Designing a minibinder against Immunity protein 50

The target is Immunity protein 50 from Bacillota, or possibly one domain of it: MSELIETLNLLWAGSIKRIDFNLLKHSISLDIEVIENASVLKYEVIFEGVSAYFFSNNEGDERLQIEPYDEGDYLELTSIHYIKEGIGNIIIESQREKWTKNWYASANFVLEIWSSYLFIEAKSLSVNGRTFKA

The starting binder has this sequence: NLIEEIDEAIIEILLEIIRELLRALRKLKKDIESEKNREEFSEVRGIRKEVLQIYYEYEDALDEERRRNQ

The two are predicted to dock like this:
Amino acid sequence: MSELIETLNLLWAGSIKRIDFNLLKHSISLDIEVIENASVLKYEVIFEGVSAYFFSNNEGDERLQIEPYDEGDYLELTSIHYIKEGIGNIIIESQREKWTKNWYASANFVLEIWSSYLFIEAKSLSVNGRTFKA
Amino acid sequence: NLIEEIDEAIIEILLEIIRELLRALRKLKKDIESEKNREEFSEVRGIRKEVLQIYYEYEDALDEERRRNQ
């Protein structure tokens, strides 16, 4: 078990307090809180060298079911996985827009947020200032 | 251990049961106001994390079983 995976496992079922996409710096950052034994543990998670990401609200056609924001709603980082070899190919198959075939990627980090997914292709990850090369 | 001896069909059934448990735990956790009920929130979060870990262990077992059957 890698130290990266053990570190990521600390974050599971934590609360996402902030998520920031910085396209100029090629980074995605998250502020995560974990309440454990009545203590609040805070984690700053920063993806660096982000070359791609993809978000889906849910699976398949369920992604189109967008529920209104309700007071008290919050985001859970349900799980986060590191997949060294990547998830495979994310491609765009368009019969009408042929140029989209040149826009493809993978992901080596998969974040589950309640029932939503955020796939991230990144060169490194830091957790509270400790950097892991991906 | 028992996960390694379970065939593909049984693992799929167990995963479905665990998914229903995860849905129930999600609903329970969403209803707990963490600022007012830190202890309860922490307990439910802990249980949810453990069940999530079991879920993904079974997912790994299913992937291994499918590779064995190729």
């Amino acid at each position: 078990m890698s130290e990266l995976i053990e570190t990521l496992n600390l974050l599971w079922a934590g609360s996402i307090k902030r998520i920031d996409f910085n396209l100029l710096k090629h980074s995605i950052s998250l502020d995560i809180e974990v309440i454990e034994n009545a203590s609040v543990l805070k984690y700053e998670v920063i993806f660096e060298g982000v070359s791609a990401y993809f978000f889906s609200n849910n699976e398949g056609d369920e992604r189109l079911q967008i529920e209104p924001y309700d007071e008290g709603d919050y985001l859970e980082l349900t799980s986060i996985h590191y997949i060294k070899e990547g998830i495979g190919n994310i491609i765009i198959e368009s019969q009408r827009e042929k140029w989209t075939k040149n826009w493809y990627a993978s992901a080596n980090f998969v974040l589950e947020i309640w029932s939503s997914y955020l796939f991230i292709e990144a060169k490194s990850l830091s957790v509270n200032g400790r950097t892991f090369k991906a | 251990n028992l996960i390694e001896e379970i065939d593909e069909a049984i693992i799929e059934i167990l995963l479905e049961i665990i998914r229903e448990l995860l849905r129930a735990l999600r609903k329970l956790k969403k209803d707990i106001e963490s600022e007012k009920n830190r202890e309860e929130f922490s307990e439910v979060r802990g249980i949810r994390k453990e069940v999530l870990q079991i879920y993904y262990e079974y997912e790994d077992a299913l992937d291994e079983e499918r590779r064995r059957n190729q």

Nothing here was tested in an assay, and every structure and every effect on binding is a model's prediction.

The first mutant carries Arg26His, Leu52Phe and Tyr56Trp. The modeled complex suggests that these mutations greatly loosen binding compared with the starting design, our baseline. In that design, binder Arg26 rests on target Trp114, while binder Leu52 and Tyr56 flank target Trp12, with Tyr56 also hydrogen bonding to target Glu112. Larger rings may crowd Trp12, but the mutant cannot be placed reliably, so its contacts are unknown.

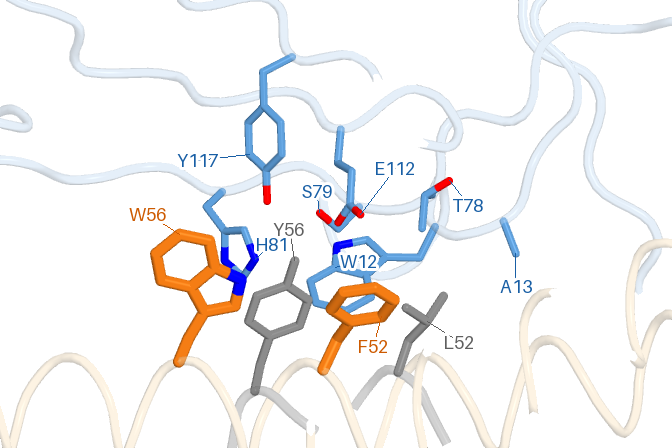
Tyr56Trp and Leu52Phe near target Trp12, Thr78, His81 and Glu112, with old side chains gray, new ones orange and target residues blue. These views use one predicted model apiece and draw its polar contacts as dashes; some don't hold up in repeat predictions, and the text doesn't count them.

The short version for Lys29Met, Glu33Phe and Ser34Lys: likely better binding. On the binder's first helix, Met29 gives up the lysine's salt bridge to target Glu76 and its hydrogen bonds to target Ala13 and Tyr74. However, Phe33 now packs against target Tyr74, where glutamate made no lasting contact. Lys34 pairs with target Asp70, and binder Lys30 picks up target Asp73. Aromatic packing and positive charge beside an acidic loop plausibly outweigh the losses, though no single mutation can take the credit. This mutant becomes the baseline.

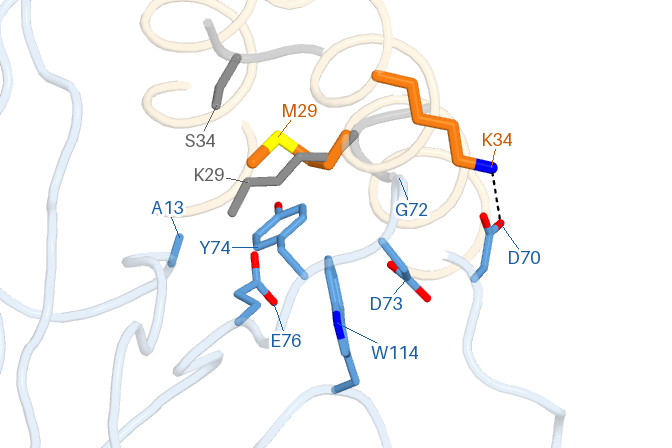
Lys29Met and Ser34Lys with target Ala13, Asp70, Asp73, Tyr74 and Glu76.

For Ile6Leu, Phe33His and Arg38Lys, predicted binding moves sharply downward, and the baseline stays. Binder Ile6 has no regular partner, Phe33 lies against target Tyr74, and Arg38 touches target Ala38. Histidine is smaller and more polar than phenylalanine and may cover the tyrosine less well. With no trustworthy arrangement for the mutant, that remains a guess.

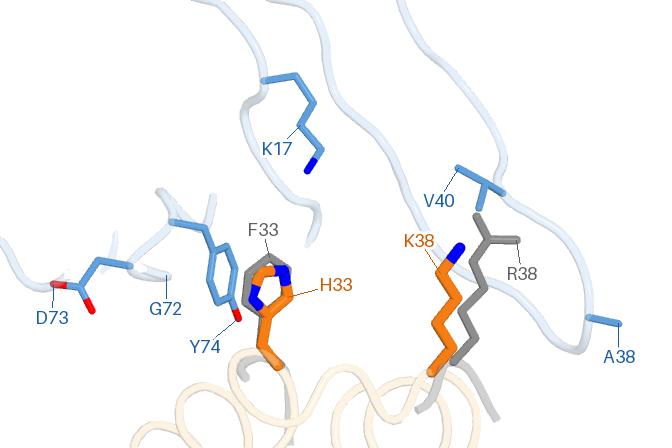
Phe33His and Arg38Lys near target Ala38, Val40 and Tyr74.

Modeling suggests that Met29Ile, Phe33Leu and Phe41Gln leave binding much looser than in the baseline. Binder Ile29 loses the methionine's faint contacts, while Leu33 still reaches target Tyr74. Binder Gln41 keeps target Ile35 but lets go of Tyr74. The two phenylalanines had shared that tyrosine, and a leucine and a polar amide probably make a poorer hydrophobic cover.

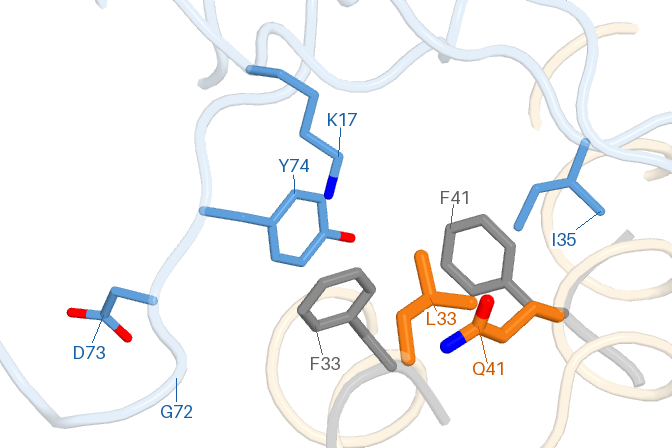
Phe33Leu and Phe41Gln beside target Ile35 and Tyr74.

Take Arg26Phe, Lys34Tyr and Phe41Lys. In short, binding is likely far worse. The model finds no dependable fit, so we reason from the baseline. Tyrosine cannot reproduce the salt bridge from binder Lys34 to target Asp70, and binder Lys41 would bring a charge to the hydrophobic patch of target Ile35 and Tyr74.

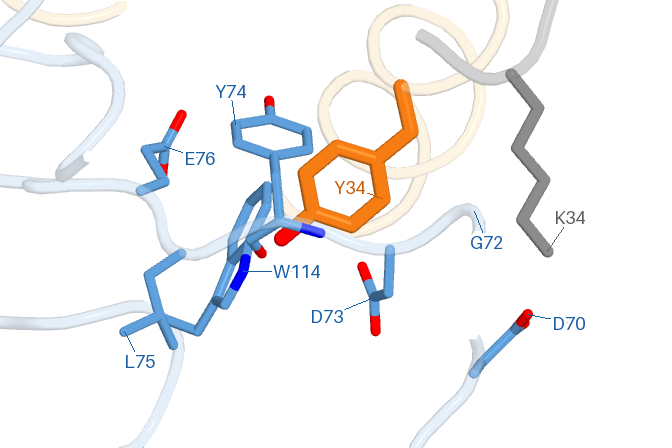
Lys34Tyr, laid onto the baseline's pose, near target Asp70, Gly72 and Asp73.

With Lys34Ser, Arg48Phe and Leu52Tyr, the computed direction of binding is steeply downward. The mutations remove the charges that pair binder Lys34 with target Asp70 and binder Arg48 with target Glu76. They also put a bulky ring where binder Leu52 fits against target Trp12 and Thr78. Any of these could matter, and the mutant's position is too uncertain to tell.

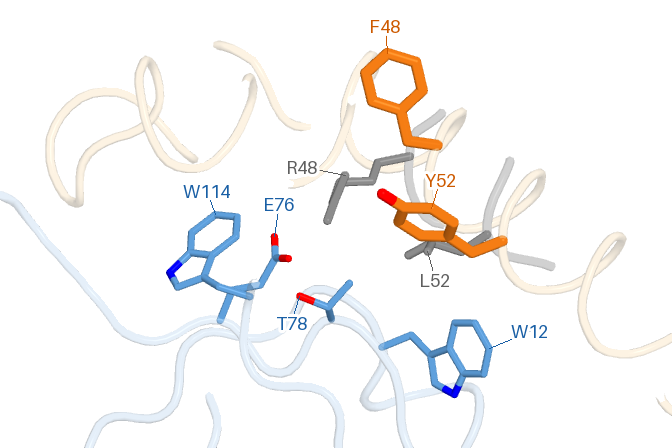
Leu52Tyr and Arg48Phe with target Trp12, Glu76 and Thr78.

The modeled complex indicates that Arg26Leu, Ser42Glu and Tyr56Gln loosen binding relative to the baseline. The binder shifts, though its Leu26 still meets target Trp114. Binder Glu42 loses the serine's contacts with target Ile35, Glu36 and Ala38, perhaps because a longer, acidic side chain is unwelcome beside Glu36. Binder Gln56 keeps target Trp12 and hydrogen bonds to the backbone of target Asn9, but gives up target His81 and Glu112.

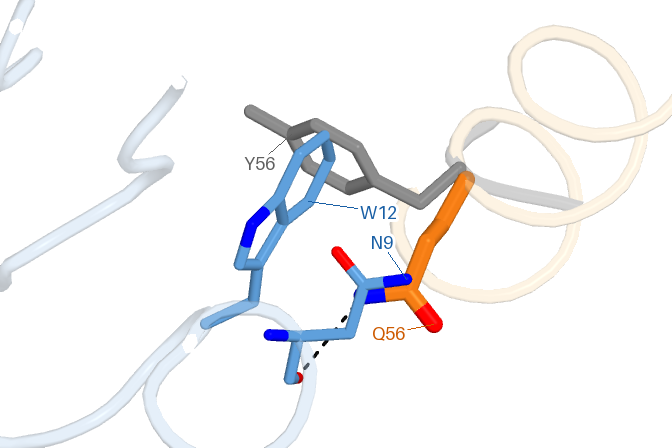
Tyr56Gln near target Asn9 and Trp12, with the old binder laid onto the new pose.

The short version for Phe33Ile, Glu39Lys and Tyr56Trp: likely much worse binding. No convincing complex emerges. Binder Glu39 only grazes target Ala38 in the baseline, so suspicion falls more on the other sites. Isoleucine offers target Tyr74 no flat ring, and tryptophan lacks the hydroxyl with which binder Tyr56 can bond to target Glu112.

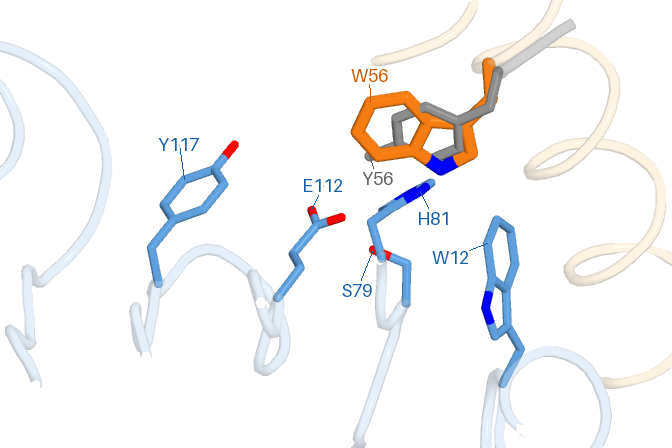
Tyr56Trp among target Trp12, Ser79, His81 and Glu112.

Arg38Met, Arg45Met and Arg48Tyr together send predicted binding far downward. All three sit on the binder's second helix. Its Arg45 hydrogen bonds to the backbone of target Trp12 and Ala13, which methionine's side chain cannot do, and its Arg48 pairs with target Glu76. The mutant has no well-defined placement, so we cannot assume that each mutation is harmful.

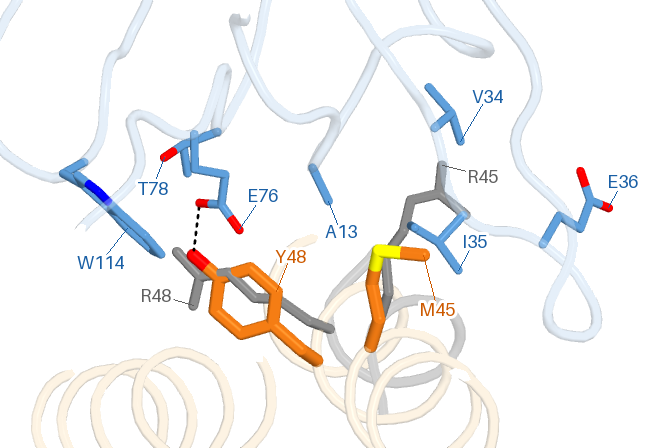
Arg45Met and Arg48Tyr near target Ala13, Val34, Glu36 and Glu76.

The model suggests that Arg26Gln, Lys30Leu and Phe41Leu substantially loosen binding against the same baseline. Binder Arg26 and Lys30 both lean on target Trp114, and Lys30 also pairs with target Asp73. Losing positive charge here, along with the binder's Phe41 ring at target Ile35 and Tyr74, may explain why the mutant finds no settled position.

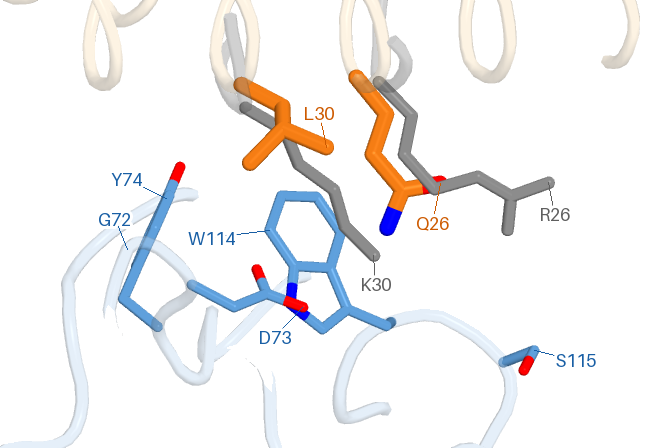
Arg26Gln and Lys30Leu, laid onto the baseline's pose, near target Asp73 and Trp114.

For Arg26Ile, Glu39Asp and Arg48Gln, the short answer is likely far worse binding. In a shifted complex, binder Ile26 contacts target Thr78 and Trp114, and binder Asp39 touches target Ile35. Binder Gln48 only brushes target Glu76, losing the arginine's salt bridge, and binder Lys30 parts from target Asp73. New salt bridges from binder Arg23 to target Glu59 and Glu62 apparently do not compensate.

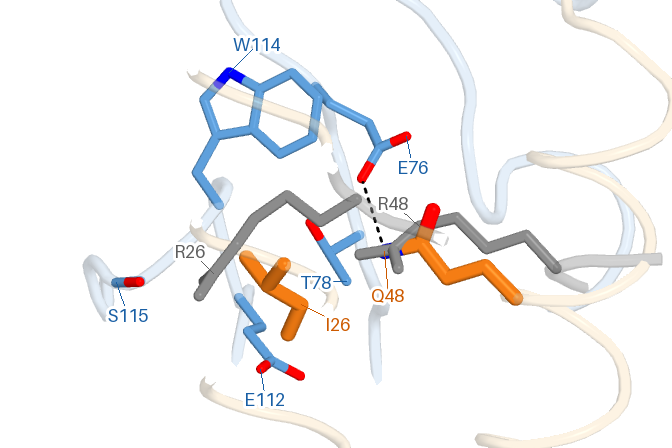
Arg26Ile and Arg48Gln with target Glu76, Thr78 and Trp114.

Summing up Arg26Asp, Lys30Arg and Arg45Lys, the expected direction of binding is strongly downward. The model cannot dock this mutant with any certainty. Binder Asp26 would add negative charge near an already acidic surface. Binder Lys45 keeps its charge but lacks arginine's broad guanidinium group, which is well suited to bonding with the target backbone at Trp12 and Ala13.

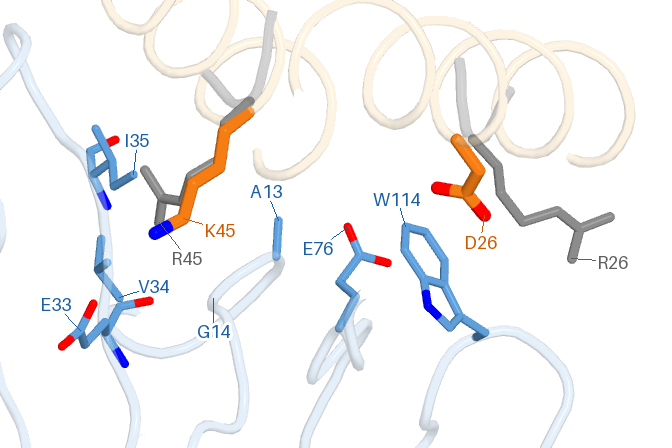
Arg45Lys and Arg26Asp, laid onto the baseline's pose, near target Ala13, Val34, Glu76 and Trp114.

The modeling suggests that Arg45Met, Arg48Lys and Leu52Ser loosen binding greatly, and again the baseline holds. Binder Lys48 could in principle still pair with target Glu76. Methionine, however, forfeits the backbone bonds of binder Arg45, and serine is probably too small to replace binder Leu52 against target Trp12. No reliable structure is available to check this.

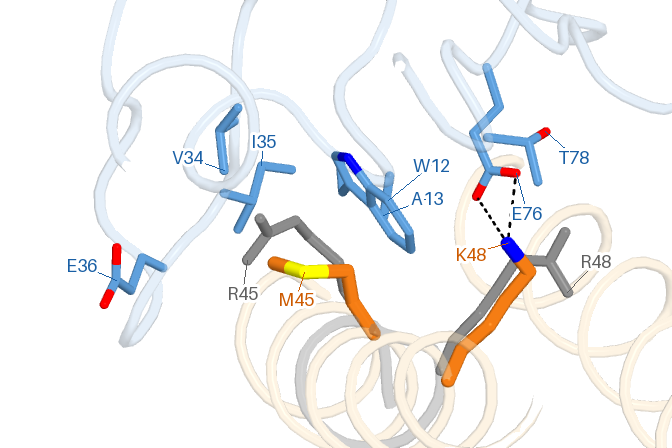
Arg45Met and Arg48Lys near target Trp12, Ala13, Val34 and Glu76.

The short version for Arg45Met, Arg48Asn and Lys49Gln: likely far worse binding. In the baseline, binder Lys49 lies along target Trp12 and hydrogen bonds to the backbone of target Asn9. The mutant, whose orientation is unresolved, strips these neighboring positions of their positive charge. Arg45Met recurs in poor mutants, which is suggestive, but it always has company.

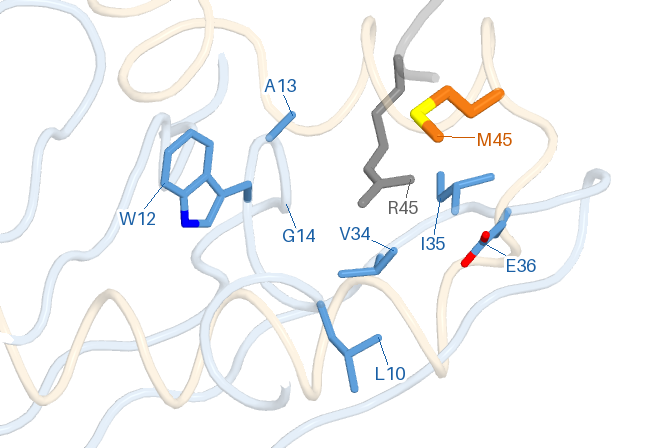
Arg45Met, laid onto the baseline's pose, near target Leu10, Trp12, Ala13 and Glu36.

With Met29His, Glu39Arg and Tyr56Phe, predicted binding heads far downward, and no credible complex results. Binder Met29 and Glu39 make only marginal contact in the baseline. Phenylalanine keeps the ring of binder Tyr56 but drops its hydroxyl, so the hydrogen bond to target Glu112 may matter. The old contacts alone do not establish why the loss is so large.

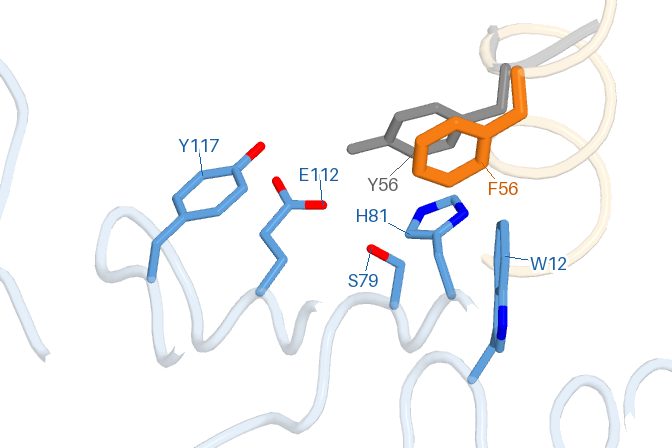
Tyr56Phe, laid onto the baseline's pose, near target Trp12, His81 and Glu112.

The modeled complex suggests that Lys30Arg, Arg45Asn and Lys49Arg make binding much looser than the baseline's. Binder Arg30 keeps target Asp73 and Trp114 and adds a salt bridge to target Glu67. The shorter binder Asn45 retains only a backbone hydrogen bond to target Ala13. Binder Arg49 turns to the target's Trp12 backbone and Ala13, abandoning Asn9. Since position 30 gains contacts, the cost probably lies at 45 and 49.

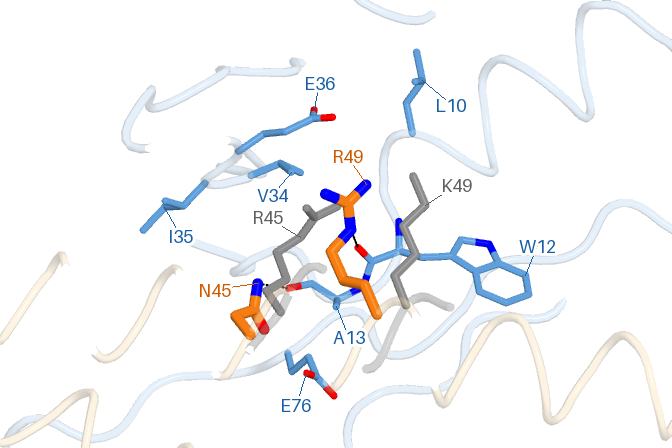
Lys49Arg and Arg45Asn with target Leu10, Trp12, Ala13 and Val34.

For Lys30Leu, Arg38Trp and Leu52His, the short verdict is likely much worse binding. Leucine cannot form the salt bridge from binder Lys30 to target Asp73, and histidine puts a polar ring where binder Leu52 meets target Trp12. The model leaves this mutant's placement in doubt, so we learn little about tryptophan near target Ala38.

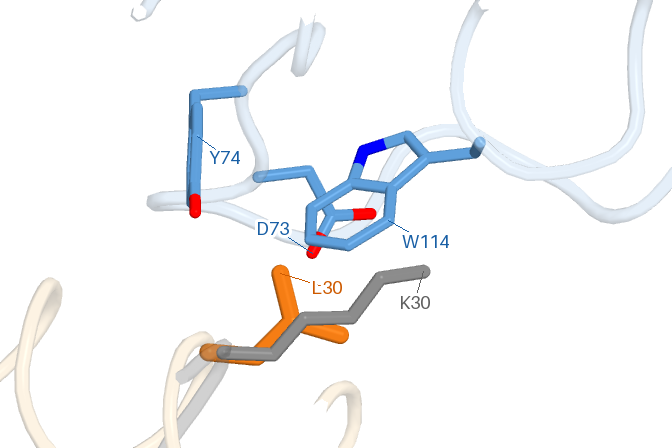
Lys30Leu near target Asp73, Tyr74 and Trp114.

For Lys30Arg, Arg38Tyr and Arg48Tyr, the predicted direction of binding is upward. Binder Arg30 holds target Asp73 and Trp114 while adding hydrogen bonds to the backbone of target Glu67 and Pro68. Binder Tyr38 spreads across target Ile35, Ala38 and Val40, where arginine touched only Ala38. Binder Tyr48 trades the salt bridge with target Glu76 for a hydrogen bond and also packs against target Ala13. Binder Arg19, Arg23 and Arg26 newly engage the target loop from Glu62 to Leu64.

This mutant becomes the baseline. Lys30Arg and Arg48Tyr each appeared earlier in poor mutants, always alongside a replacement of binder Arg45. That points to the importance of keeping Arg45, without showing which mutation drives the present gain.

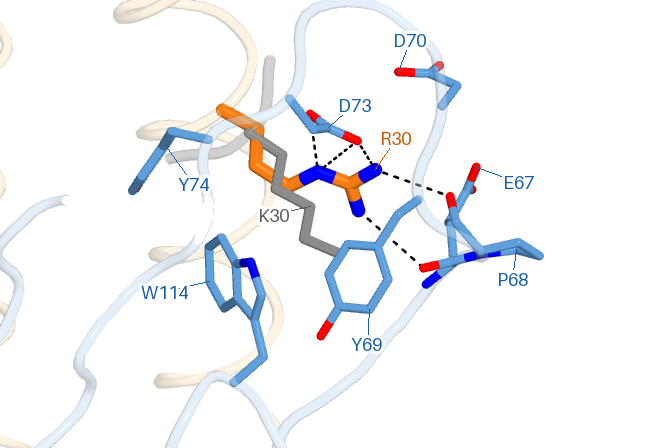
Lys30Arg beside target Glu67, Pro68, Asp73 and Trp114.

This last baseline is the best design overall, carrying Lys29Met, Lys30Arg, Glu33Phe, Ser34Lys, Arg38Tyr and Arg48Tyr. It is predicted to bind far better than the starting design, and its interface is modeled with confidence.

Its sequence is: NLIEEIDEAIIEILLEIIRELLRALRKLMRDIFKEKNYEEFSEVRGIYKEVLQIYYEYEDALDEERRRNQ

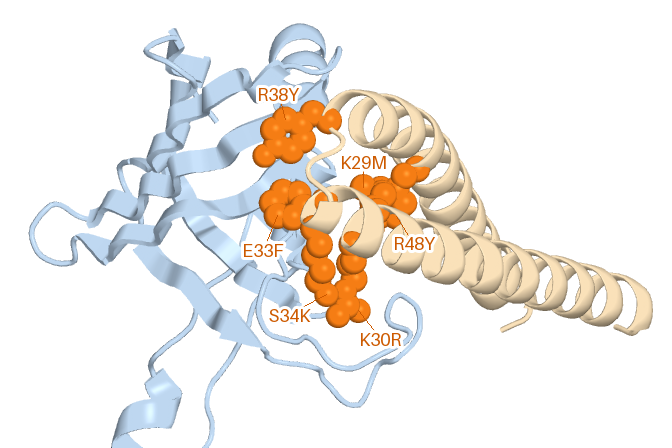
The whole final complex, with the target pale blue, the binder pale orange and side chains that differ from the start as orange spheres.

What does this target want from a binder? On the first helix, the predictions favor long, positive side chains. Binder Arg26 and Arg30 pack against target Trp114 while pairing with target Glu76 and Asp73, respectively, and binder Lys34 meets target Asp70 and Asp73. Around the target's hydrophobic patch of Ile35, Val40 and Tyr74, they favor aromatic rings: binder Phe33, Tyr38 and Phe41.

On the second helix, they favor a small Ser42, with Arg45 and Lys49 bonding to the target backbone between Asn9 and Trp12. Binder Leu52 and Tyr56 flank target Trp12, and the tyrosine also hydrogen bonds to target Ser79 and Glu112. Binder position 48 can meet target Glu76 with either arginine or tyrosine, so a charge there appears optional.

The predictions argue against replacing binder Arg26, Arg45, Leu52 or Tyr56, even with similar residues. They also disfavor polar side chains at binder positions 33 and 41, and the loss of positive charge at 30 and 34. Because every mutant changed several residues, these preferences are inferences from combinations.